Researcher: The target is a DUF309 domain-containing protein from the Bacteroidota/Chlorobiota group: MSAYTRSRLITAVNKFNEQDYFECHEILEDIWFDVHDSTKDIYQGLLHYATALYHLTGKNNIKGTFMQLEKAADKLSVFTENFQGIDIPKVLRQIKSLHKRLTKGEAPKRLPRLKIT

The starting minibinder is: LERLLRKFEAALPPKGFEKVKALVSILTPEQAREVLLRFRATSDPVMALAALIKLRRAAGQDTEGLEKLKAEFEADGGADFDDFNEEAFDAAQ

Here is the predicted structure of the unmutated complex.
């Protein structure tokens, strides 16, 4: 992964953790357009995750939230390893936990965060 | 644009594709291409419309029609696009 792509990924994670989900989505989408190997699906899965949280925190669009969380889980479920400092299995567990909580009609107490090392 | 629309037609059920055509009908060809490419990334018209609305606002352009359409997609929850077939999209000419 190029230093440029690494920098953009770090920035996207920071935006996610700042709850700027629209900008996080924009950065990940830009990376997704540039990437042409099997890692494209990792970026798309993270992109779906940010989009889900955009829907949840914007207008509480629960149907859009569910759709995007399910797409994120589908894309990330085939990756079992750390990717560029992000623990993908842990992110997948976050996604599934949030999905389950929302299915019960519960709001999350705290919005999820991403860690990149 | 015409090739991109053929790809969307291959990837969506008829009801979903009718909504894509309706969206394109109120955009310039350039705007339509941008929106559809963004749509491909998430299968989510709300995000694509949000990006276009932001660009129009920055340019001082009217956004009322796009905001109404975005609200319609938000109310529907994106159900017509759940079945977006990425393989069919990628394979279509």
């Amino acid at each position: 992964m190029s230093a440029y792509t690494r920098s953009r990924l770090i920035t996207a994670v920071n935006k996610f953790n700042e709850q700027d989900y629209f900008e996080c989505h924009e950065i990940l989408e830009d990376i997704w357009f540039d990437v042409h190997d099997s890692t494209k699906d990792i970026y798309q899965g993270l992109l779906h995750y940010a989009t889900a949280l955009y829907h949840l925190t914007g207008k509480n669009n629960i149907k859009g939230t569910f759709m995007q969380l399910e797409k994120a889980a589908d894309k990330l479920s085939v990756f079992t390893e750390n990717f560029q400092g992000i623990d993908i299995p842990k992110v997948l567990r976050q996604i599934k936990s949030l999905h389950k909580r929302l299915t019960k009609g519960e709001a999350p107490k705290r919005l999820p965060r991403l860690k990149i090392t | 644009l015409e090739r991109l629309l053929r790809k969307f037609e291959a990837a969506l059920p008829p009801k979903g594709f009718e909504k894509v055509k309706a969206l394109v009908s109120i955009l310039t060809p350039e705007q339509a291409r941008e929106v559809l490419l963004r749509f491909r990334a998430t299968s989510d018209p709300v995000m694509a419309l949000a990006a276009l609305i932001k660009l129009r606002r920055a340019a001082g352009q009217d956004t009322e029609g796009l905001e109404k359409l975005k609200a319609e997609f938000e109310a529907d929850g994106g159900a017509d696009f759940d079945d977006f077939n990425e393989e069919a999209f990628d394979a279509a000419q």

Modeller: All structures and binding effects here are predicted rather than measured, and may be mistaken.

Researcher: The first round puts lysine in place of the binder's Glu74, which forms a salt bridge with the target's Lys59. What happens?

Modeller: The variant is expected to be a much weaker binder, with no reliable placement on the target. Reversing the charge probably turns attraction to Lys59 into repulsion. The starting design remains the parent.

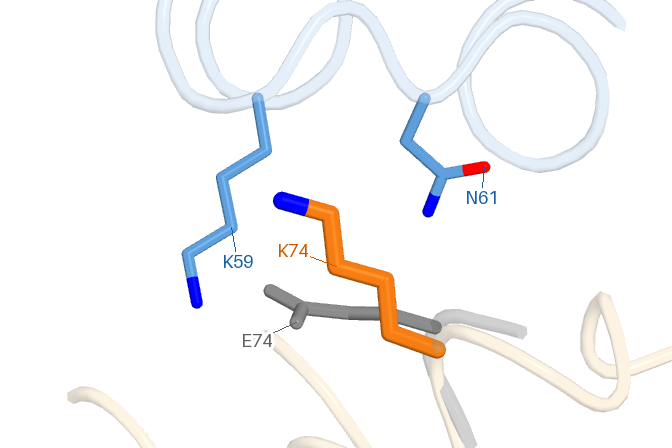
Lysine in place of Glu74, overlaid on the parent's pose, with the old side chain gray, the new one orange and the target's Lys59 and Asn61 blue. The close-ups each come from a single predicted structure, whose polar contacts are dashed; only those that persist from model to model count as bonds in the text.

Researcher: Next come lysine in place of Arg38, glutamine in place of Thr42 and leucine in place of Glu86. On the target, Arg38 pairs with Glu26 and Glu29, Thr42 touches Leu47 and Gln68, and Glu86 reaches Gln44 and Lys75.

Modeller: This scores below the parent. Lys38 keeps the salt bridges but stops packing against Glu29, Gln42 trades the threonine's contacts for a hydrogen bond to Gln44, and Leu86 has no lasting partner. Any of these losses could contribute.

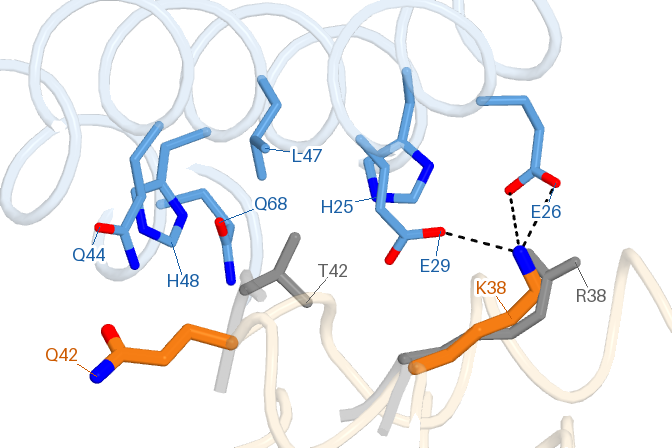
Glutamine in place of Thr42 and lysine in place of Arg38, with target residues including Glu26, Glu29 and Gln44.

Researcher: What about histidine in place of both Gly77 and Asp82, with isoleucine in place of Glu86? Gly77 only grazes the target around Lys63, Asp82 rests on its Met67, and Glu86 pairs with its Lys75.

Modeller: Together they are expected to reduce affinity sharply. His77 packs against Lys63 and His82 against Met67, but Ile86 cannot form the salt bridge. That loss may matter, though it isn't isolated.

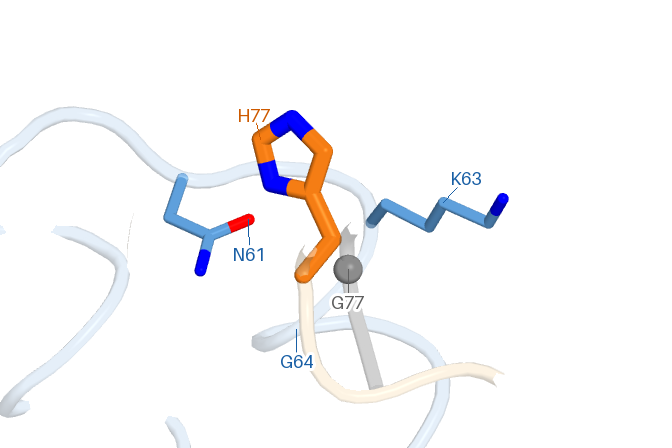
Histidine in place of Gly77, beside the target's Asn61, Lys63 and Gly64.

Researcher: Now take lysine in place of Ile26, serine in place of Ala51 and arginine in place of Leu69. Only Ala51, in helix 4, meets the target, brushing Phe22 and Glu26.

Modeller: The combination is predicted to stabilize the complex and becomes the parent. Ser51 hydrogen bonds to the target's Glu26, while the other new residues stay off the interface. A small hydroxyl suits a neighbouring carboxylate, so serine is a plausible contributor, although the edits come as a set.

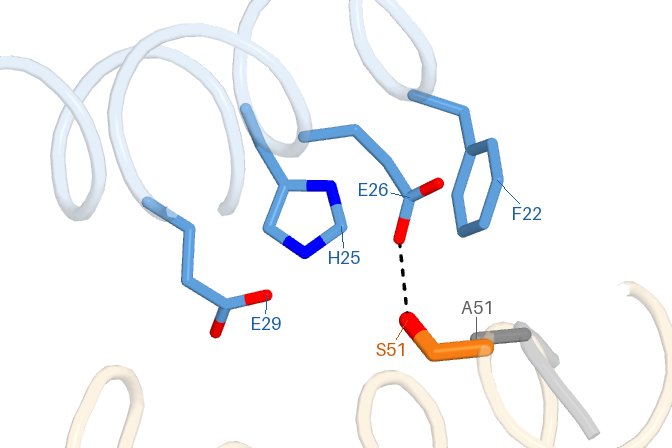
Serine in place of Ala51, near the target's Phe22, His25, Glu26 and Glu29.

Researcher: This round has asparagine in place of Arg40 and glutamate in place of both Ser51 and Lys70. Ser51 has that new hydrogen bond, while Arg40 skims the target's Trp32 and Gln44, and Lys70 its Tyr54.

Modeller: It scores far below the parent, and no dependable binding arrangement emerges. One likely problem is that Glu51 would bring negative charge up to the target's acidic Glu26 and Glu29.

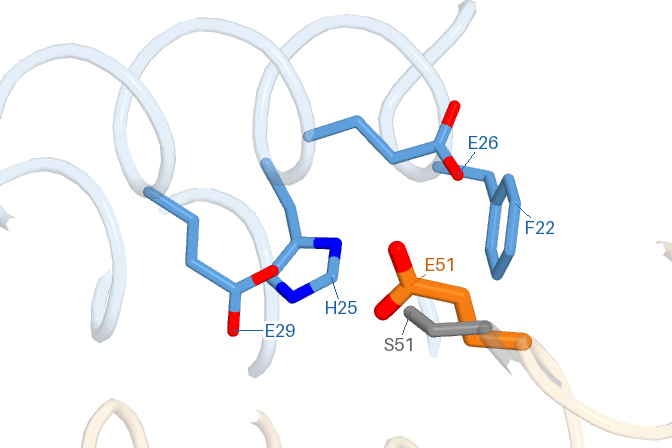
Glutamate in place of Ser51, with the target's Phe22, His25, Glu26 and Glu29.

Researcher: And tyrosine in place of Met47 alone? That helix 4 methionine nestles among the target's Phe22, His25, Thr51 and Tyr54.

Modeller: That is predicted to destabilize the complex greatly. Tyrosine keeps those neighbours and even hydrogen bonds to the target's Glu26. However, the binder's Leu37 leaves Phe33, its Ser43 leaves Lys71, and its Lys54 loses a salt bridge to Glu26. The rigid ring may shift the binder where flexible methionine adapts to the pocket.

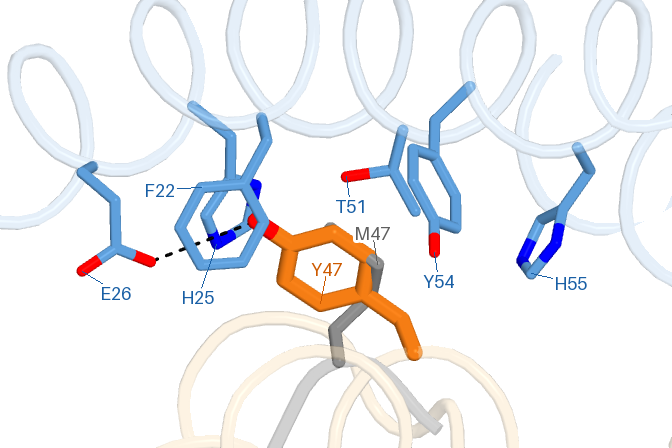
Tyrosine in place of Met47, among target residues including Phe22, His25, Glu26 and Tyr54.

Researcher: Consider phenylalanine in place of Leu37, leucine in place of Lys54 and proline in place of Glu86. Leu37 lies against the target's Phe33, Lys54 pairs with its Glu23 and Glu26, and Glu86 with its Lys75.

Modeller: A far weaker binder is expected, with no trustworthy docked structure. Charge pairing is removed at both 54 and 86, and proline could also disrupt helix 7.

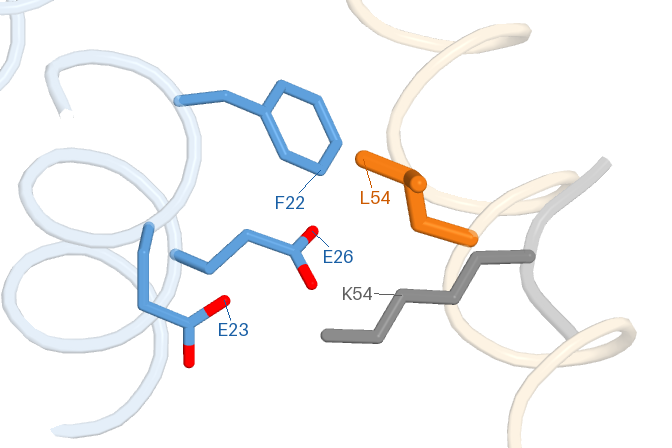
Leucine in place of Lys54, overlaid on the parent's pose beside the target's Phe22, Glu23 and Glu26.

Researcher: How about glutamate in place of Thr42, threonine in place of Val46 and valine in place of Glu86? Their respective target partners are Leu47 and Gln68, His55, and Lys75.

Modeller: These edits are expected to reduce affinity greatly, and the binder's position becomes uncertain. Glu42 would put a charge by the target's nonpolar Leu47, Thr46 makes a packing surface more polar, and Val86 gives up the salt bridge. Their shares can't be separated.

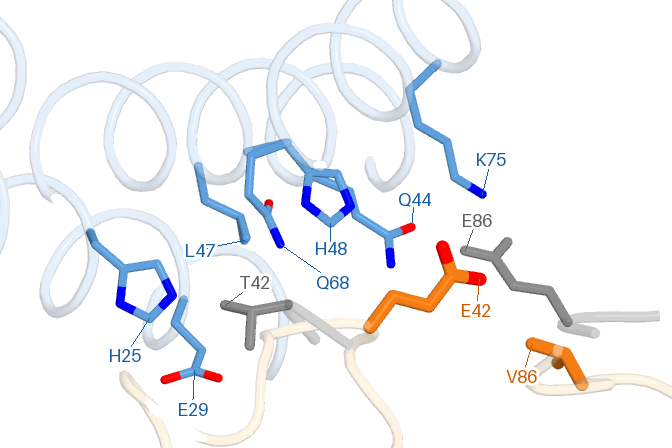
Glutamate in place of Thr42 and valine in place of Glu86, with target residues including Leu47, Gln68 and Lys75.

Researcher: Then comes phenylalanine in place of Gly78, a helix 6 residue with no persistent target contact.

Modeller: It is expected to enhance affinity, and this becomes the parent. The ring packs against the target's His55, Gly64 and Met67, probably covering surface that glycine leaves bare. The gain comes even though the binder's Asp82 lets go of Met67 and its Lys70 sits near the target's similarly charged Lys59.

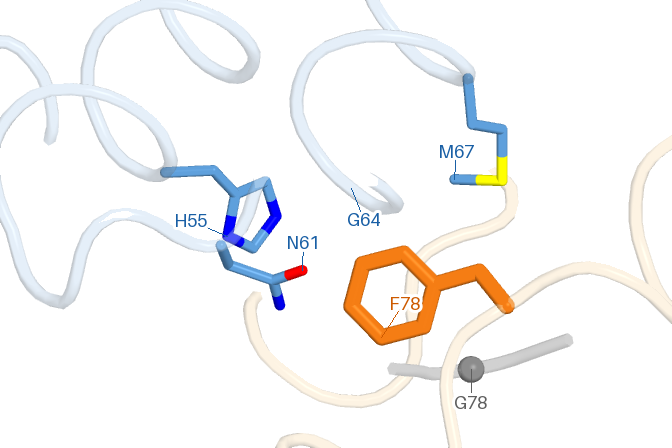
Phenylalanine in place of Gly78, with the target's His55, Asn61, Gly64 and Met67.

Researcher: What follows from leucine in place of Arg38, aspartate in place of Thr42 and phenylalanine in place of Asp82? Arg38 bridges to the target's Glu26 and Glu29, Thr42 makes a backbone hydrogen bond with its Gln68, and Asp82 hardly reaches its Met67 and Lys71.

Modeller: The result scores below the parent. Phe82 packs on the target's Met67 and Glu70, and Asp42 adds a hydrogen bond to its His25. But Asp42 also approaches Glu29, and Leu38 forms no salt bridges. Poorer charge matching probably outweighs the added contacts.

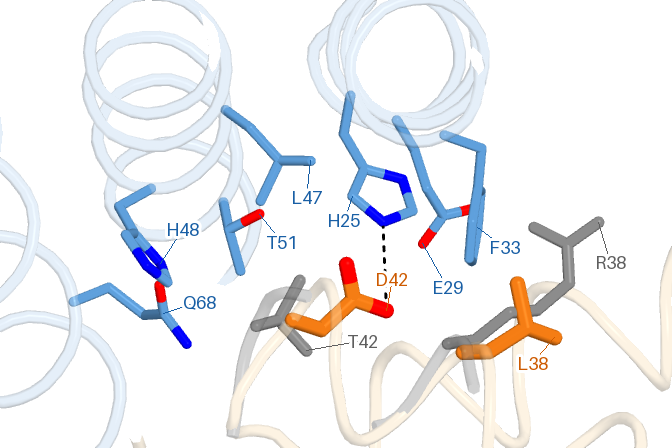
Aspartate in place of Thr42 and leucine in place of Arg38, with target residues including His25, Glu29 and Gln68.

Researcher: Another round brings glutamate in place of Leu37, valine in place of Ser43 and asparagine in place of Phe78. On the target, Leu37 touches Phe33, Ser43 touches Lys71, and Phe78 covers His55, Gly64 and Met67.

Modeller: It scores about level with the parent, which stays. Glu37 still packs on Phe33, while Val43 and Asn78 make only glancing contact. The binder's Thr42 and Asp82 regain packing, and its Lys70 no longer crowds the target's Lys59. Those shifts may offset losing the ring.

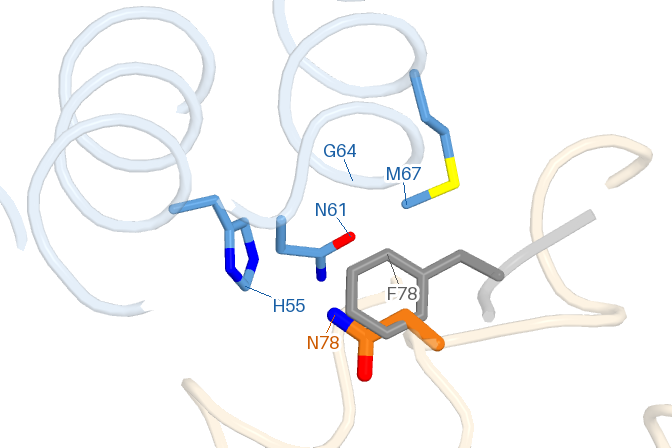
Asparagine in place of Phe78, near the target's His55, Asn61, Gly64 and Met67.

Researcher: Suppose we have glutamine in place of Arg40, histidine in place of Asp44 and isoleucine in place of Val46. Arg40 scarcely meets the target. Asp44, in a loop, hydrogen bonds to the target's His55 and Gln68 and lies against Met67, while Val46 also rests on His55.

Modeller: The set is predicted to destabilize the complex severely, leaving no convincing pose. Larger side chains at 44 and 46 may crowd His55 and break the aspartate's hydrogen bonds.

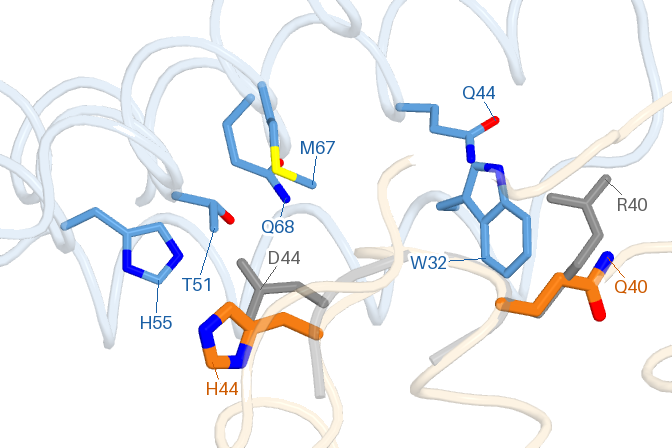
Histidine in place of Asp44 and glutamine in place of Arg40, with target residues including Trp32, His55 and Gln68.

Researcher: What of histidine in place of Met47, aspartate in place of Glu74 and leucine in place of Phe78? Met47 fills the target's Phe22 pocket, Glu74 pairs with its Lys59, and Phe78 spans its His55, Gly64 and Met67.

Modeller: That scores well below the parent. His47 keeps the target's Phe22 and hydrogen bonds to His25, but loses Thr51 and Tyr54. Asp74 bonds to Asn61 instead of Lys59, and Leu78 misses His55. Each replacement seems to lack the original's reach.

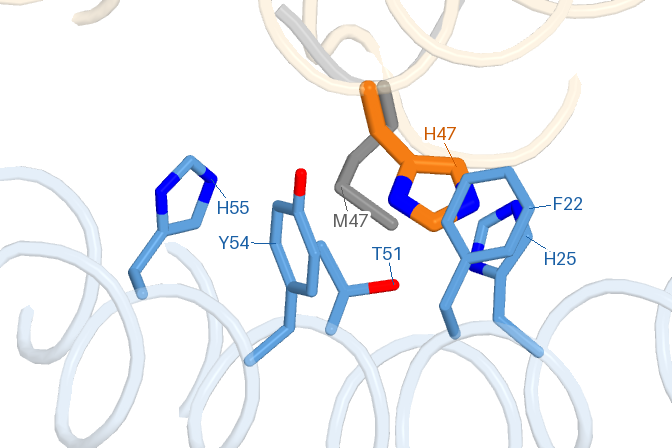
Histidine in place of Met47, among the target's Phe22, His25, Thr51, Tyr54 and His55.

Researcher: Now it's isoleucine in place of Arg38, proline in place of Ala41 and arginine in place of Glu74. Arg38 and Glu74 hold their salt bridges, and Ala41 tucks against the target's Glu29 and Trp32, with a backbone hydrogen bond to Gln44.

Modeller: This is expected to be a much weaker binder, and it has no credible placement. Arg74 repeats the charge reversal opposite the target's Lys59, Ile38 cannot pair with acids, and proline may distort helix 3.

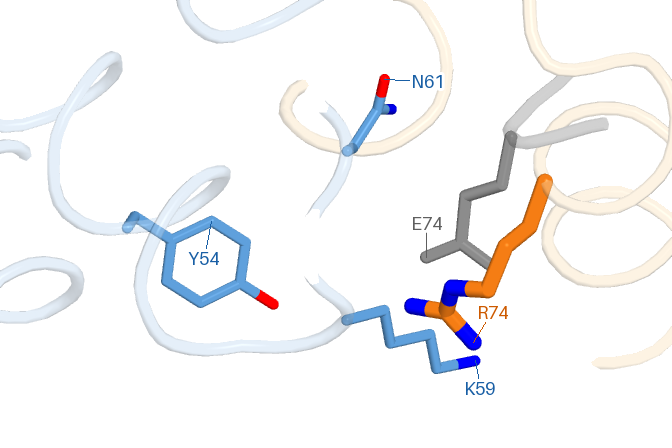
Arginine in place of Glu74, overlaid on the parent's pose near the target's Tyr54, Lys59 and Asn61.

Researcher: How does it fare with arginine in place of Lys7, valine in place of Leu66 and leucine in place of Lys70? Lys7 and Leu66 make no regular target contact, and Lys70 lies near the target's Lys59.

Modeller: It is expected to be a stronger binder and becomes the parent. None of the new residues touches the target consistently, though the binder's Thr42 packs on Leu47 again. Removing a positive charge near Lys59 may help, but no single edit can take the credit.

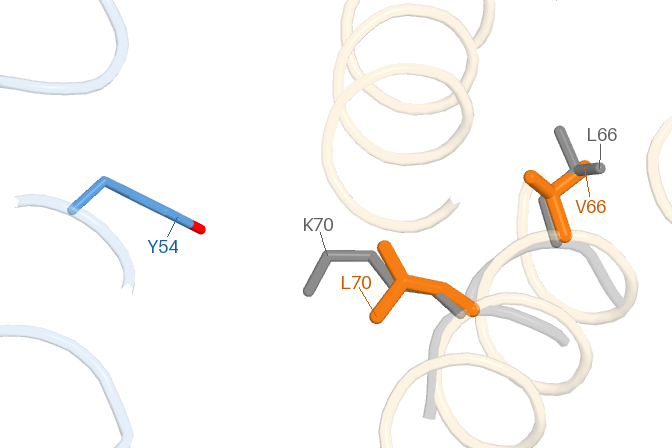
Leucine in place of Lys70 and valine in place of Leu66, with the target's Tyr54.

Researcher: And valine in place of Phe78, whose ring lies across the target's His55, Gly64 and Met67?

Modeller: That edit is expected to reduce affinity steeply. Valine makes no sustained target contact and is probably too short to replace the ring. Since the variant carrying asparagine here holds level, lost packing may not be the whole explanation.

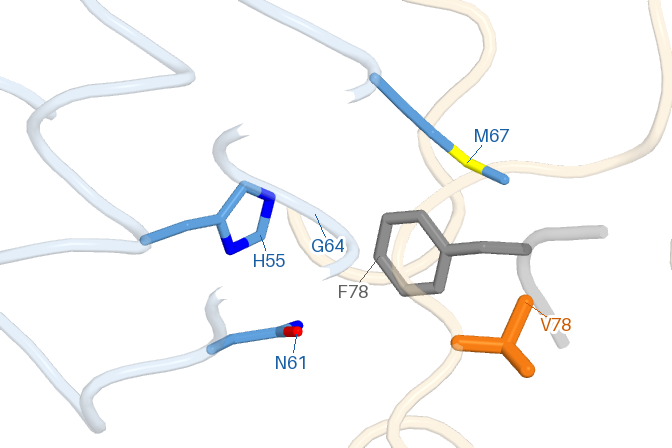
Valine in place of Phe78, with the target's His55, Asn61, Gly64 and Met67.

Researcher: Which design comes out best overall?

Modeller: The current parent, which is predicted to bind far more strongly than the start, with a confidently modelled interface. It carries Arg7, Lys26, Ser51, Val66, Arg69, Leu70 and Phe78: LERLLRRFEAALPPKGFEKVKALVSKLTPEQAREVLLRFRATSDPVMALASLIKLRRAAGQDTEGVEKRLAEFEADGFADFDDFNEEAFDAAQ

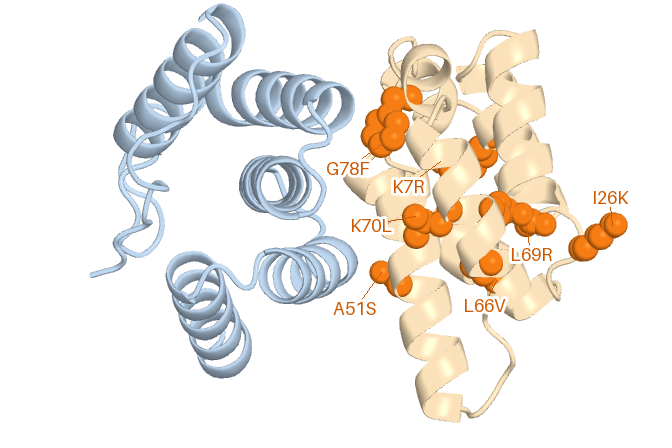
The whole final complex, with the target pale blue, the binder pale orange and side chains that differ from the start as orange spheres.

Researcher: So what does this target want from a binder?

Modeller: The predictions favor flexible methionine at binder position 47, in the pocket formed by the target's Phe22, His25, Thr51 and Tyr54, and phenylalanine at 78 over its His55, Gly64 and Met67. Single edits support both, as they do keeping Glu74 opposite the target's Lys59.

Evidence from combined edits is less certain. It favors the binder's Arg38, Lys54 and small, polar Ser51 facing the target's acidic patch of Glu23, Glu26 and Glu29, with Glu86 facing its Lys75. Compact Ala41, Thr42, Asp44 and Val46 supply close packing and hydrogen bonds in between, and uncharged leucine suits position 70.

The predictions argue against positive charge near the target's Lys59, negative charge beside its acidic patch, rings at binder position 47, valine at 78, and probably proline in the contacting helices. An added contact can be a poor trade if it displaces existing ones.